Fitting a helical minibinder to an acidic site on a DUF4145 domain-containing protein

The helical site on this DUF4145 domain-containing protein mixes aspartates and glutamates with leucine, methionine, valine and phenylalanine. A binder must cover nonpolar surface without stripping the nearby carboxylates of water and leaving them unpartnered. Nothing here has been measured: structures and outcomes alike are computed predictions.

Target sequence: MQIWPARTIRELPSEVPEPIRDRFQEGSRCEGAAAYRGAAAMYRAAVEELCKERGATNYKLYDKIEELRGQLDGDLIFDLHETRMLGNDSVHDGLTYSPEEVANVAELIVEMTQTLYIEPAKKAAMREARKQRREAHKNGESPADS

Starting binder, 70 residues: NALARALRNGMIRYRLQLRQLKRRLEQAGVSEEDAEEESAEFTREFQGDFRQFLRENFGDEAAALVDILF

Here is the predicted structure of the unmutated complex.
């Protein structure tokens, strides 16, 4: 089925919600094929889906990102704004993006998903495992009296 | 508007690399004070490299913009 890949494809794990992951991974496929305008468009779409998934409801993407400020530290908010502005040039002028520009945005998205989805999912899994161990212990010690 | 794009790309790279540096320093157990010093040194080095890049590609007036951005 697959031609031997010439480059490493970027992937996001399943902890990242599907709408974000799907667009990011399509962007990564475009990047690997040197289709840099397409990659930039898909990475921008991934960021918009990220904002929506985090609960942002404003019409403008700028305002969506500002809604997330109480949820995210200032460095992540700044990075969201930088990725927001990337796609405007691509859509507006049809400009060709350099491989470096595209890779930088992809790396920013990876870092944001670590903070927002992957690390919290790890912590939640640890809490759930502890909780289930505690519930199993309670059931073994004190079965309901009939 | 190639200069504006280069400025934005440089700022993205700066913030990405600075965050990665701070994460590495935290994982290595570096004190907050020492981490701030390392971050400031990285920033000065990045500014110098970015200024040189802008000078080589866009001229001296473009390179001077680094002082305004940082």
């Amino acid at each position: 089925m697959q031609i031997w890949p010439a480059r490493t494809i970027r992937e996001l794990p399943s902890e990242v919600p599907e709408p974000i992951r799907d667009r990011f991974q399509e962007g990564s496929r475009c990047e690997g094929a040197a289709a840099y305008r397409g990659a930039a468009a898909m990475y921008r779409a991934a960021v918009e889906e990220l904002c929506k998934e985090r609960g942002a409801t404003n019409y403008k993407l700028y305002d969506k990102i500002e809604e997330l400020r109480g949820q995210l530290d200032g460095d992540l908010i700044f990075d969201l704004h930088e990725t927001r502005m990337l796609g405007n040039d691509s859509v507006h002028d049809g400009l060709t993006y350099s491989p470096e520009e595209v890779a930088n945005v992809a790396e920013l998205i990876v870092e944001m998903t670590q903070t927002l989805y992957i690390e919290p999912a790890k912590k939640a899994a640890m809490r759930e495992a502890r909780k289930q161990r505690r519930e199993a212990h309670k059931n073994g010690e004190s079965p309901a009296d009939s | 508007n190639a200069l504006a794009r280069a400025l934005r790309n440089g700022m993205i790279r700066y913030r990405l690399q600075l965050r990665q540096l701070k994460r590495r320093l935290e994982q290595a157990g570096v004190s907050e004070e020492d981490a701030e010093e390392e971050s400031a040194e990285f920033t000065r080095e990045f500014q110098g490299d970015f200024r040189q890049f802008l000078r080589e590609n866009f001229g001296d007036e473009a390179a001077a913009l680094v002082d305004i951005l940082f």

The binder meets the site with its arginine-rich first helix. Each trial alters the working design, the best so far, and its substitutions are carried forward only if the variant ranks higher.

The first trial makes R15K, where the binder's Arg15 forms salt bridges with target Asp75 and Asp79 and rests against Phe78. The ranking is essentially unchanged, and arginine stays. Lysine keeps Asp79 and Phe78 but loses Asp75, and the hydrogen bond from binder Asn9 to target Asn104 disappears. Either cation appears adequate here.

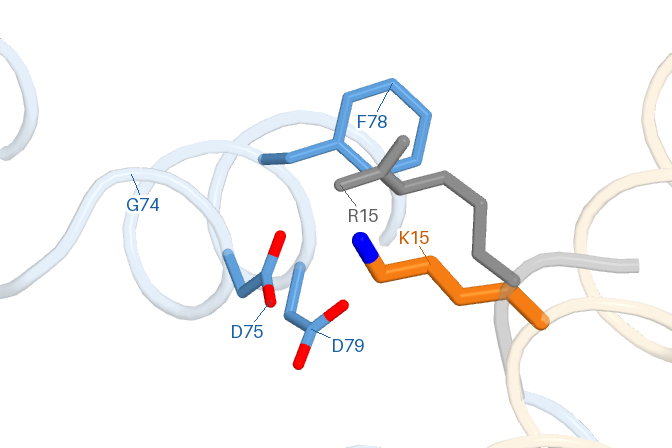
R15K beside target Asp75, Phe78 and Asp79, with the old side chain gray, the new one orange and the target's residues blue. Throughout, dashed lines are the polar contacts of just the one model drawn; a bond that most other predictions lack is treated as absent in the text.

Trial 2 combines R5Q, R13W, L16W and R19H. The binder's Arg5, Arg13 and Arg19 pair with target Glu101, Glu100 and Asp79, respectively, while its Leu16 lies against Glu107 and Leu108. The variant ranks lower and cannot be placed reliably on the target. Lost charge pairs or crowding by the tryptophans could be responsible.

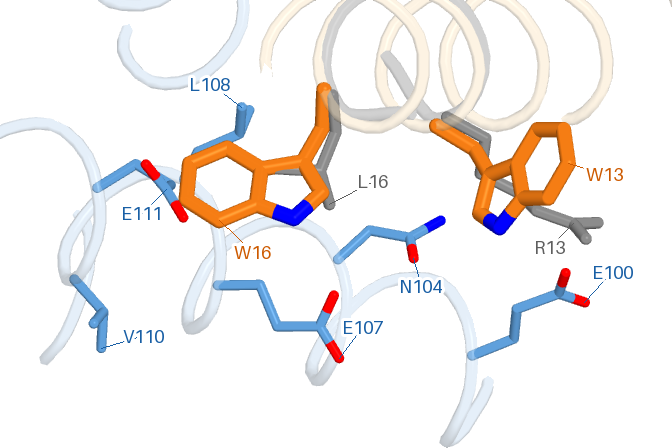
L16W and R13W, overlaid on the earlier pose, near target Glu100, Asn104, Glu107 and Leu108.

Trial 3 makes R19P alone, replacing an arginine paired with target Asp79. The substitution is computed to be unfavorable. No dependable bound structure emerges, but proline both removes the charge and lacks the amide hydrogen a helix needs, and either could matter.

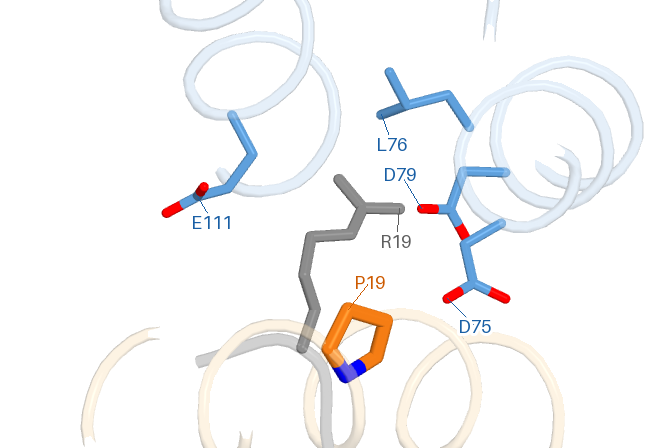
R19P, overlaid on the earlier pose, near target Asp75, Leu76, Asp79 and Glu111.

Trial 4 brings together R8E, R13L, Q20E and R23I. Binder Arg8 pairs with target Glu82 and touches Met85, Arg13 pairs with target Glu100, and Arg23 with target Glu111. Binder Gln20 only grazes Glu107 and Glu111. This combination ranks lower, and its placement is uncertain. Removing cations while adding carboxylates probably suits an acidic surface poorly, though no single substitution can be blamed.

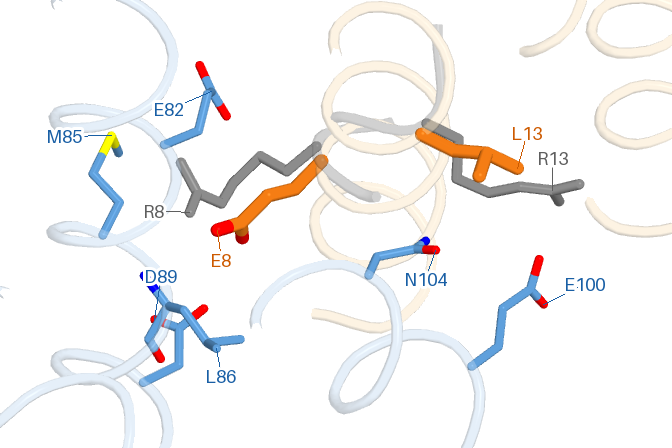
R13L and R8E, overlaid on the earlier pose, near target Glu82, Met85, Glu100 and Asn104.

In trial 5, L16I exchanges the leucine lying against target Glu107 and Leu108 for its isomer. The variant ranks higher and becomes the working design. Ile16 keeps those neighbors and adds target Asn104. Elsewhere, binder Met11 settles against Phe78, binder Arg15 adds packing against Asp79, and binder Arg8 now pairs with Asp89. Branching closer to the backbone may let the helix seat more snugly.

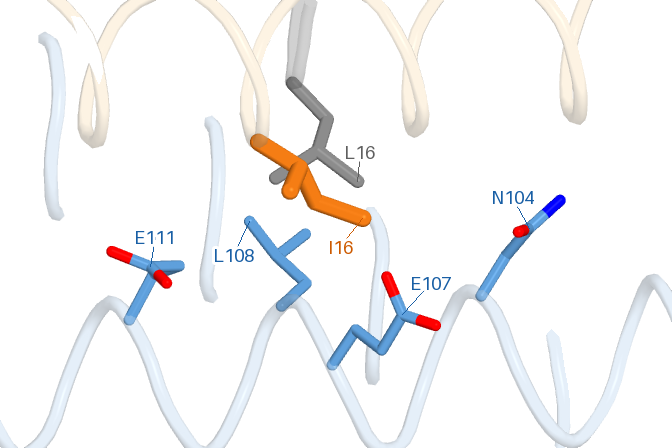
L16I among target Asn104, Glu107, Leu108 and Glu111.

Trial 6 pairs M11V with R15N. Both original residues touch target Phe78, and the arginine also bridges to Asp75 and Asp79. The pair is computed to be strongly unfavorable. Val11 and Asn15 scarcely reach Phe78, and the salt bridges at position 15 vanish. Binder Arg13 and Arg19 also lose their links to target Glu100 and Thr115, while binder Arg8 returns to Glu82. Shorter reach and lost charge are both plausible causes.

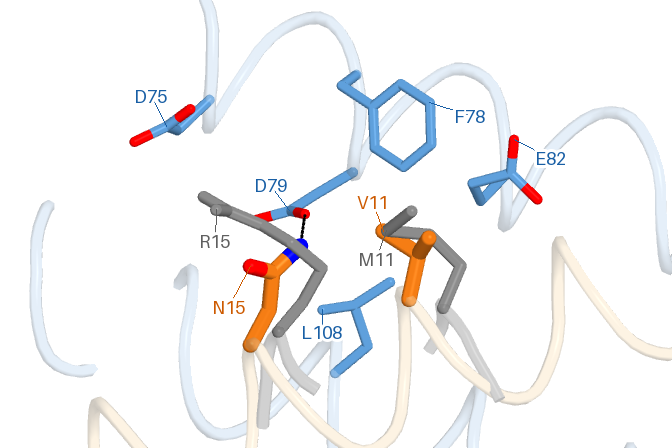
R15N and M11V near target Asp75, Phe78, Asp79 and Glu82.

Trial 7 makes R8I and D49V. In the working design Arg8 pairs with target Asp89, whereas Asp49, on the binder's second helix, has no lasting contact with the target. The result ranks higher, and both substitutions are kept. Ile8 nestles against target Met85, Leu86 and Val91. Binder Arg5 gains packing against Val91 and His92 and a hydrogen bond to the latter, although binder Arg13 loses its bridge to Glu100. Covering this nonpolar patch likely outweighs a salt bridge, but a contribution from D49V cannot be excluded.

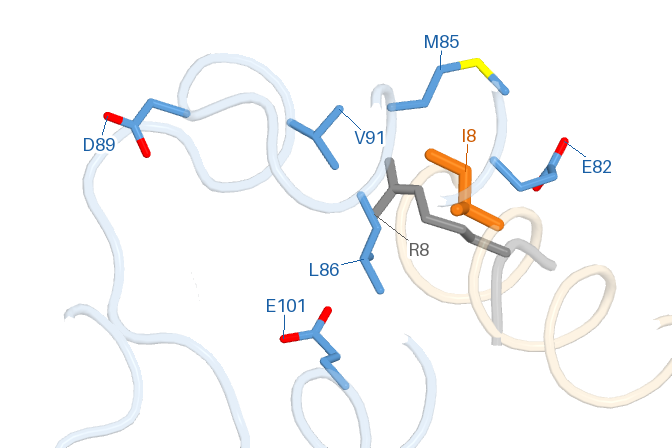
R8I near target Met85, Leu86, Asp89 and Val91.

Trial 8 introduces I8R, I16M, E26A and V49N. Binder Ile8 covers that patch, and Ile16 touches target Asn104, Glu107 and Leu108. Binder Glu26 just brushes target Lys123, and binder Val49 has no regular partner on the target. The variant ranks far lower, with no trustworthy bound arrangement. Loss of the isoleucines' packing is a reasonable guess, but the effects cannot be separated.

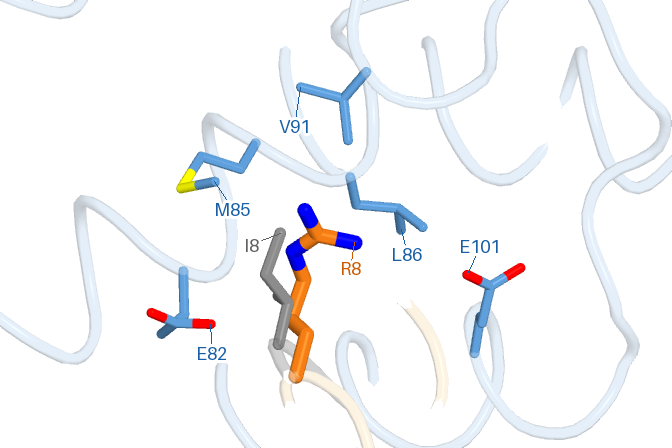
I8R near target Glu82, Met85, Leu86 and Val91.

Trial 9 consists of N1S, L25S, E37A and F53S. Asn1, at the binder's tip, lightly touches target Val91, while Leu25 on its first helix and Glu37 and Phe53 on its second make no persistent target contact. The set is computed to be favorable, and all four enter the working design. Ser1 only skims target Ser90 and Val91, and the others remain outside the interface, so the contacts do not explain the gain.

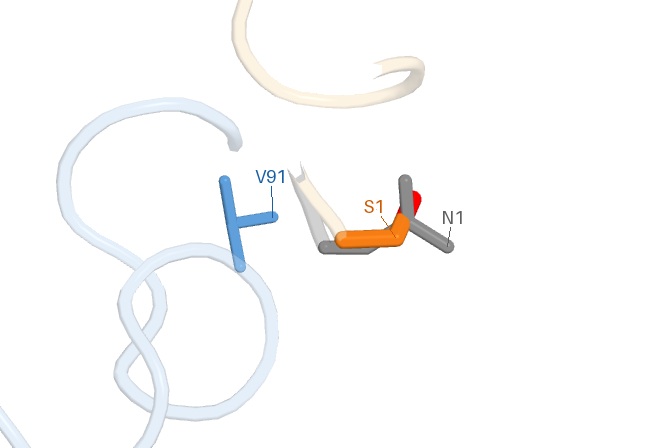
N1S beside target Val91.

Trial 10 makes I12E in the middle of the binding face, where isoleucine fits among target Glu82, Leu86, Asn104 and Leu108. The design ranks much lower. Its bound geometry is unresolved, but a carboxylate here would probably have to shed water between leucines while facing the like charge of Glu82.

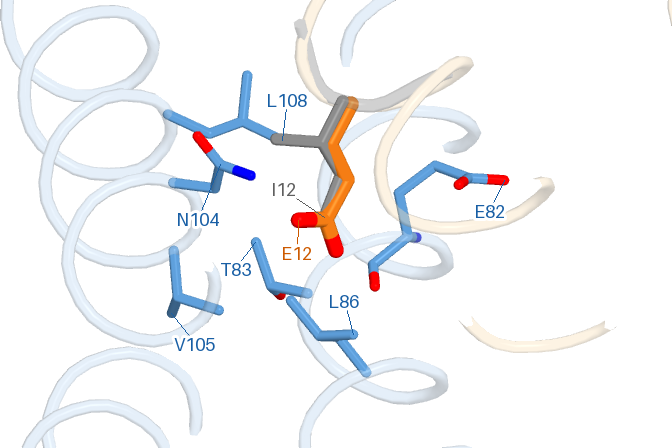
I12E, overlaid on the earlier pose, among target Glu82, Leu86, Asn104 and Leu108.

Trial 11 joins R15L to Q27N. Binder Arg15 still engages target Asp75, Phe78 and Asp79, while Gln27, farther along the binder helix, makes no stable target contact. Together they are computed to be highly unfavorable. Leu15 does pack, against target Phe78, Asp79, Glu82 and Leu108, and binder Arg19 gains a hydrogen bond to the backbone of Asp75. The likely trouble is that leucine covers carboxylates without offering a countercharge, although R15L is not tested alone.

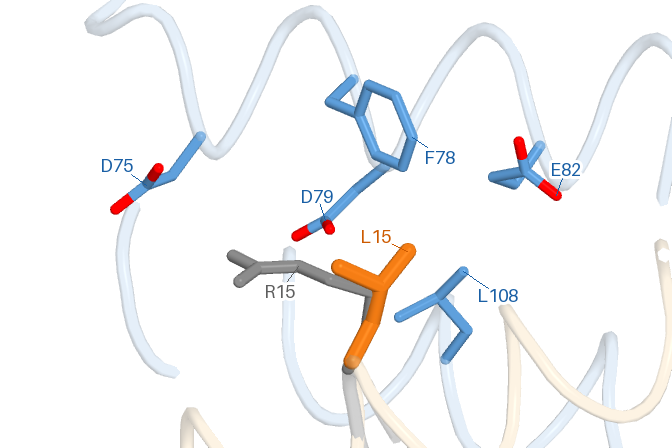
R15L among target Asp75, Phe78, Asp79, Glu82 and Leu108.

In trial 12 the substitution is R19Y. By this stage Arg19 pairs with target Asp79, lies against Glu111 and hydrogen-bonds to Thr115. Tyrosine ranks higher and is carried forward. It hydrogen-bonds to Asp79 and packs against Asp79, Leu108 and Glu111, while binder Arg15 gives up its bridge to Asp75 and binder Gln20 its hydrogen bond to Glu111. The ring seems to supply useful packing while its hydroxyl still gives the aspartate a polar partner.

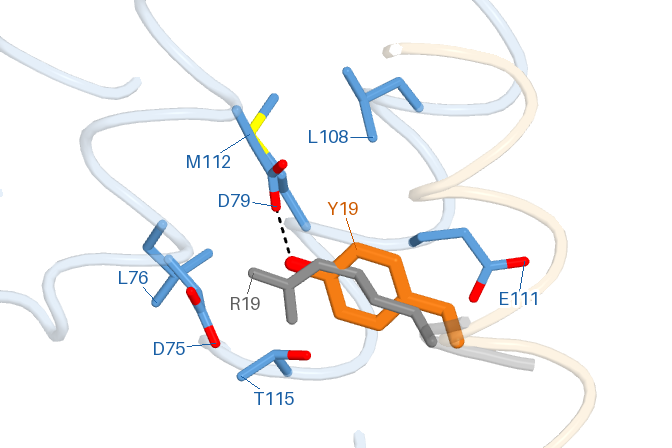
R19Y near target Asp79, Leu108, Glu111 and Thr115.

Trial 13 makes R15S, replacing an arginine that lies along target Asp75, Phe78 and Asp79 and now bridges only to Asp79. This variant ranks far lower and has no well-defined position on the target. Serine is short and neutral. Taken with the lysine, asparagine and leucine variants, the result suggests that position 15 needs a long, positively charged side chain.

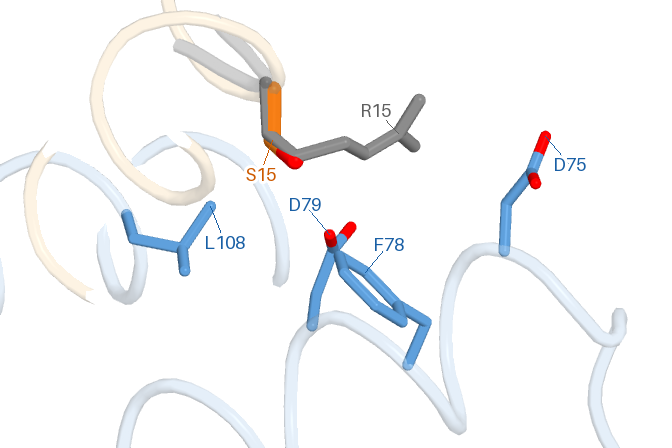
R15S, overlaid on the earlier pose, near target Asp75, Phe78 and Asp79.

Trial 14 combines M11E and R23P. Binder Met11 leans on target Phe78, and binder Arg23 pairs with Glu111. The computed effect is strongly unfavorable, and no reliable complex is predicted. An added acid, a lost salt bridge and a proline within the binding helix could each contribute.

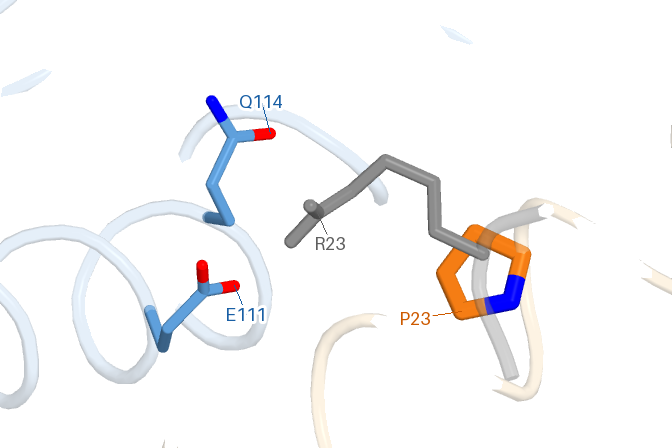
R23P, overlaid on the earlier pose, near target Glu111 and Gln114.

Trial 15 makes R23V by itself, again replacing the partner of target Glu111. It ranks much lower than the working design. Val23 makes no sustained contact with the target. Since the penalty appears without proline, the salt bridge probably matters in its own right, though valine is also a poorer helix former than arginine.

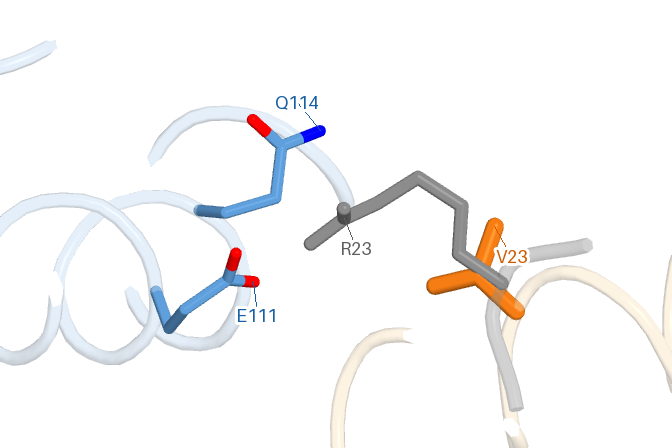
R23V near target Glu111 and Gln114.

Trial 16 makes R5F, where arginine lies against target Val91 and His92 and pairs with Glu101. Phenylalanine ranks lower. Its ring preserves the packing against Val91 and His92 but cannot form the salt bridge, which points to the lost charge as the cost.

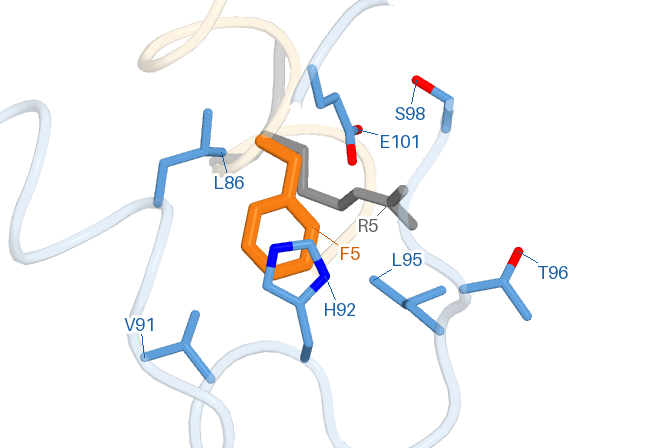
R5F near target Val91, His92 and Glu101.

The best design overall is the one from trial 12, which ranks far higher than the start and carries N1S, R8I, L16I, R19Y, L25S, E37A, D49V and F53S. Its interface is predicted with confidence.

Final sequence: SALARALINGMIRYRIQLYQLKRRSEQAGVSEEDAEAESAEFTREFQGVFRQSLRENFGDEAAALVDILF

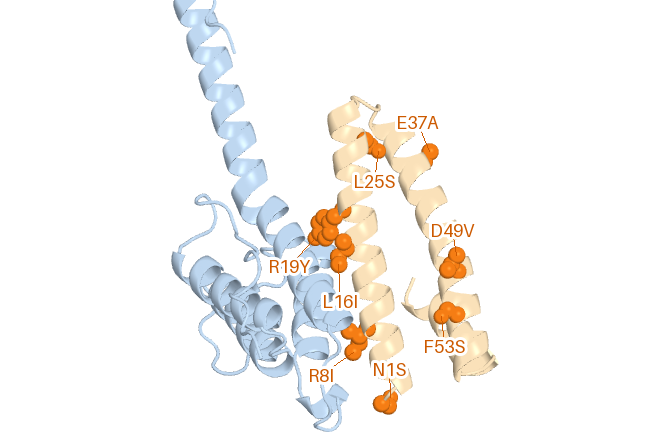
The final complex, with the target pale blue, the binder pale orange and the side chains that differ from the start as orange spheres.

For this target, the predictions favor an unbroken helix with a nonpolar stripe flanked by long cations. Isoleucines at binder positions 8, 12 and 16 cover the target surface from Val91 and Leu86 to Leu108, with binder Met11 alongside on Phe78. Positive charge is favored at position 5 for target Glu101, at position 15 for Asp79, where lysine ranks about level with arginine, and at position 23 for Glu111. Not every salt bridge needs keeping: at position 19 the predictions prefer tyrosine, which both packs and hydrogen-bonds. They disfavor an acid at position 12, neutral replacements at positions 5, 15 and 23, and proline in the binding helix.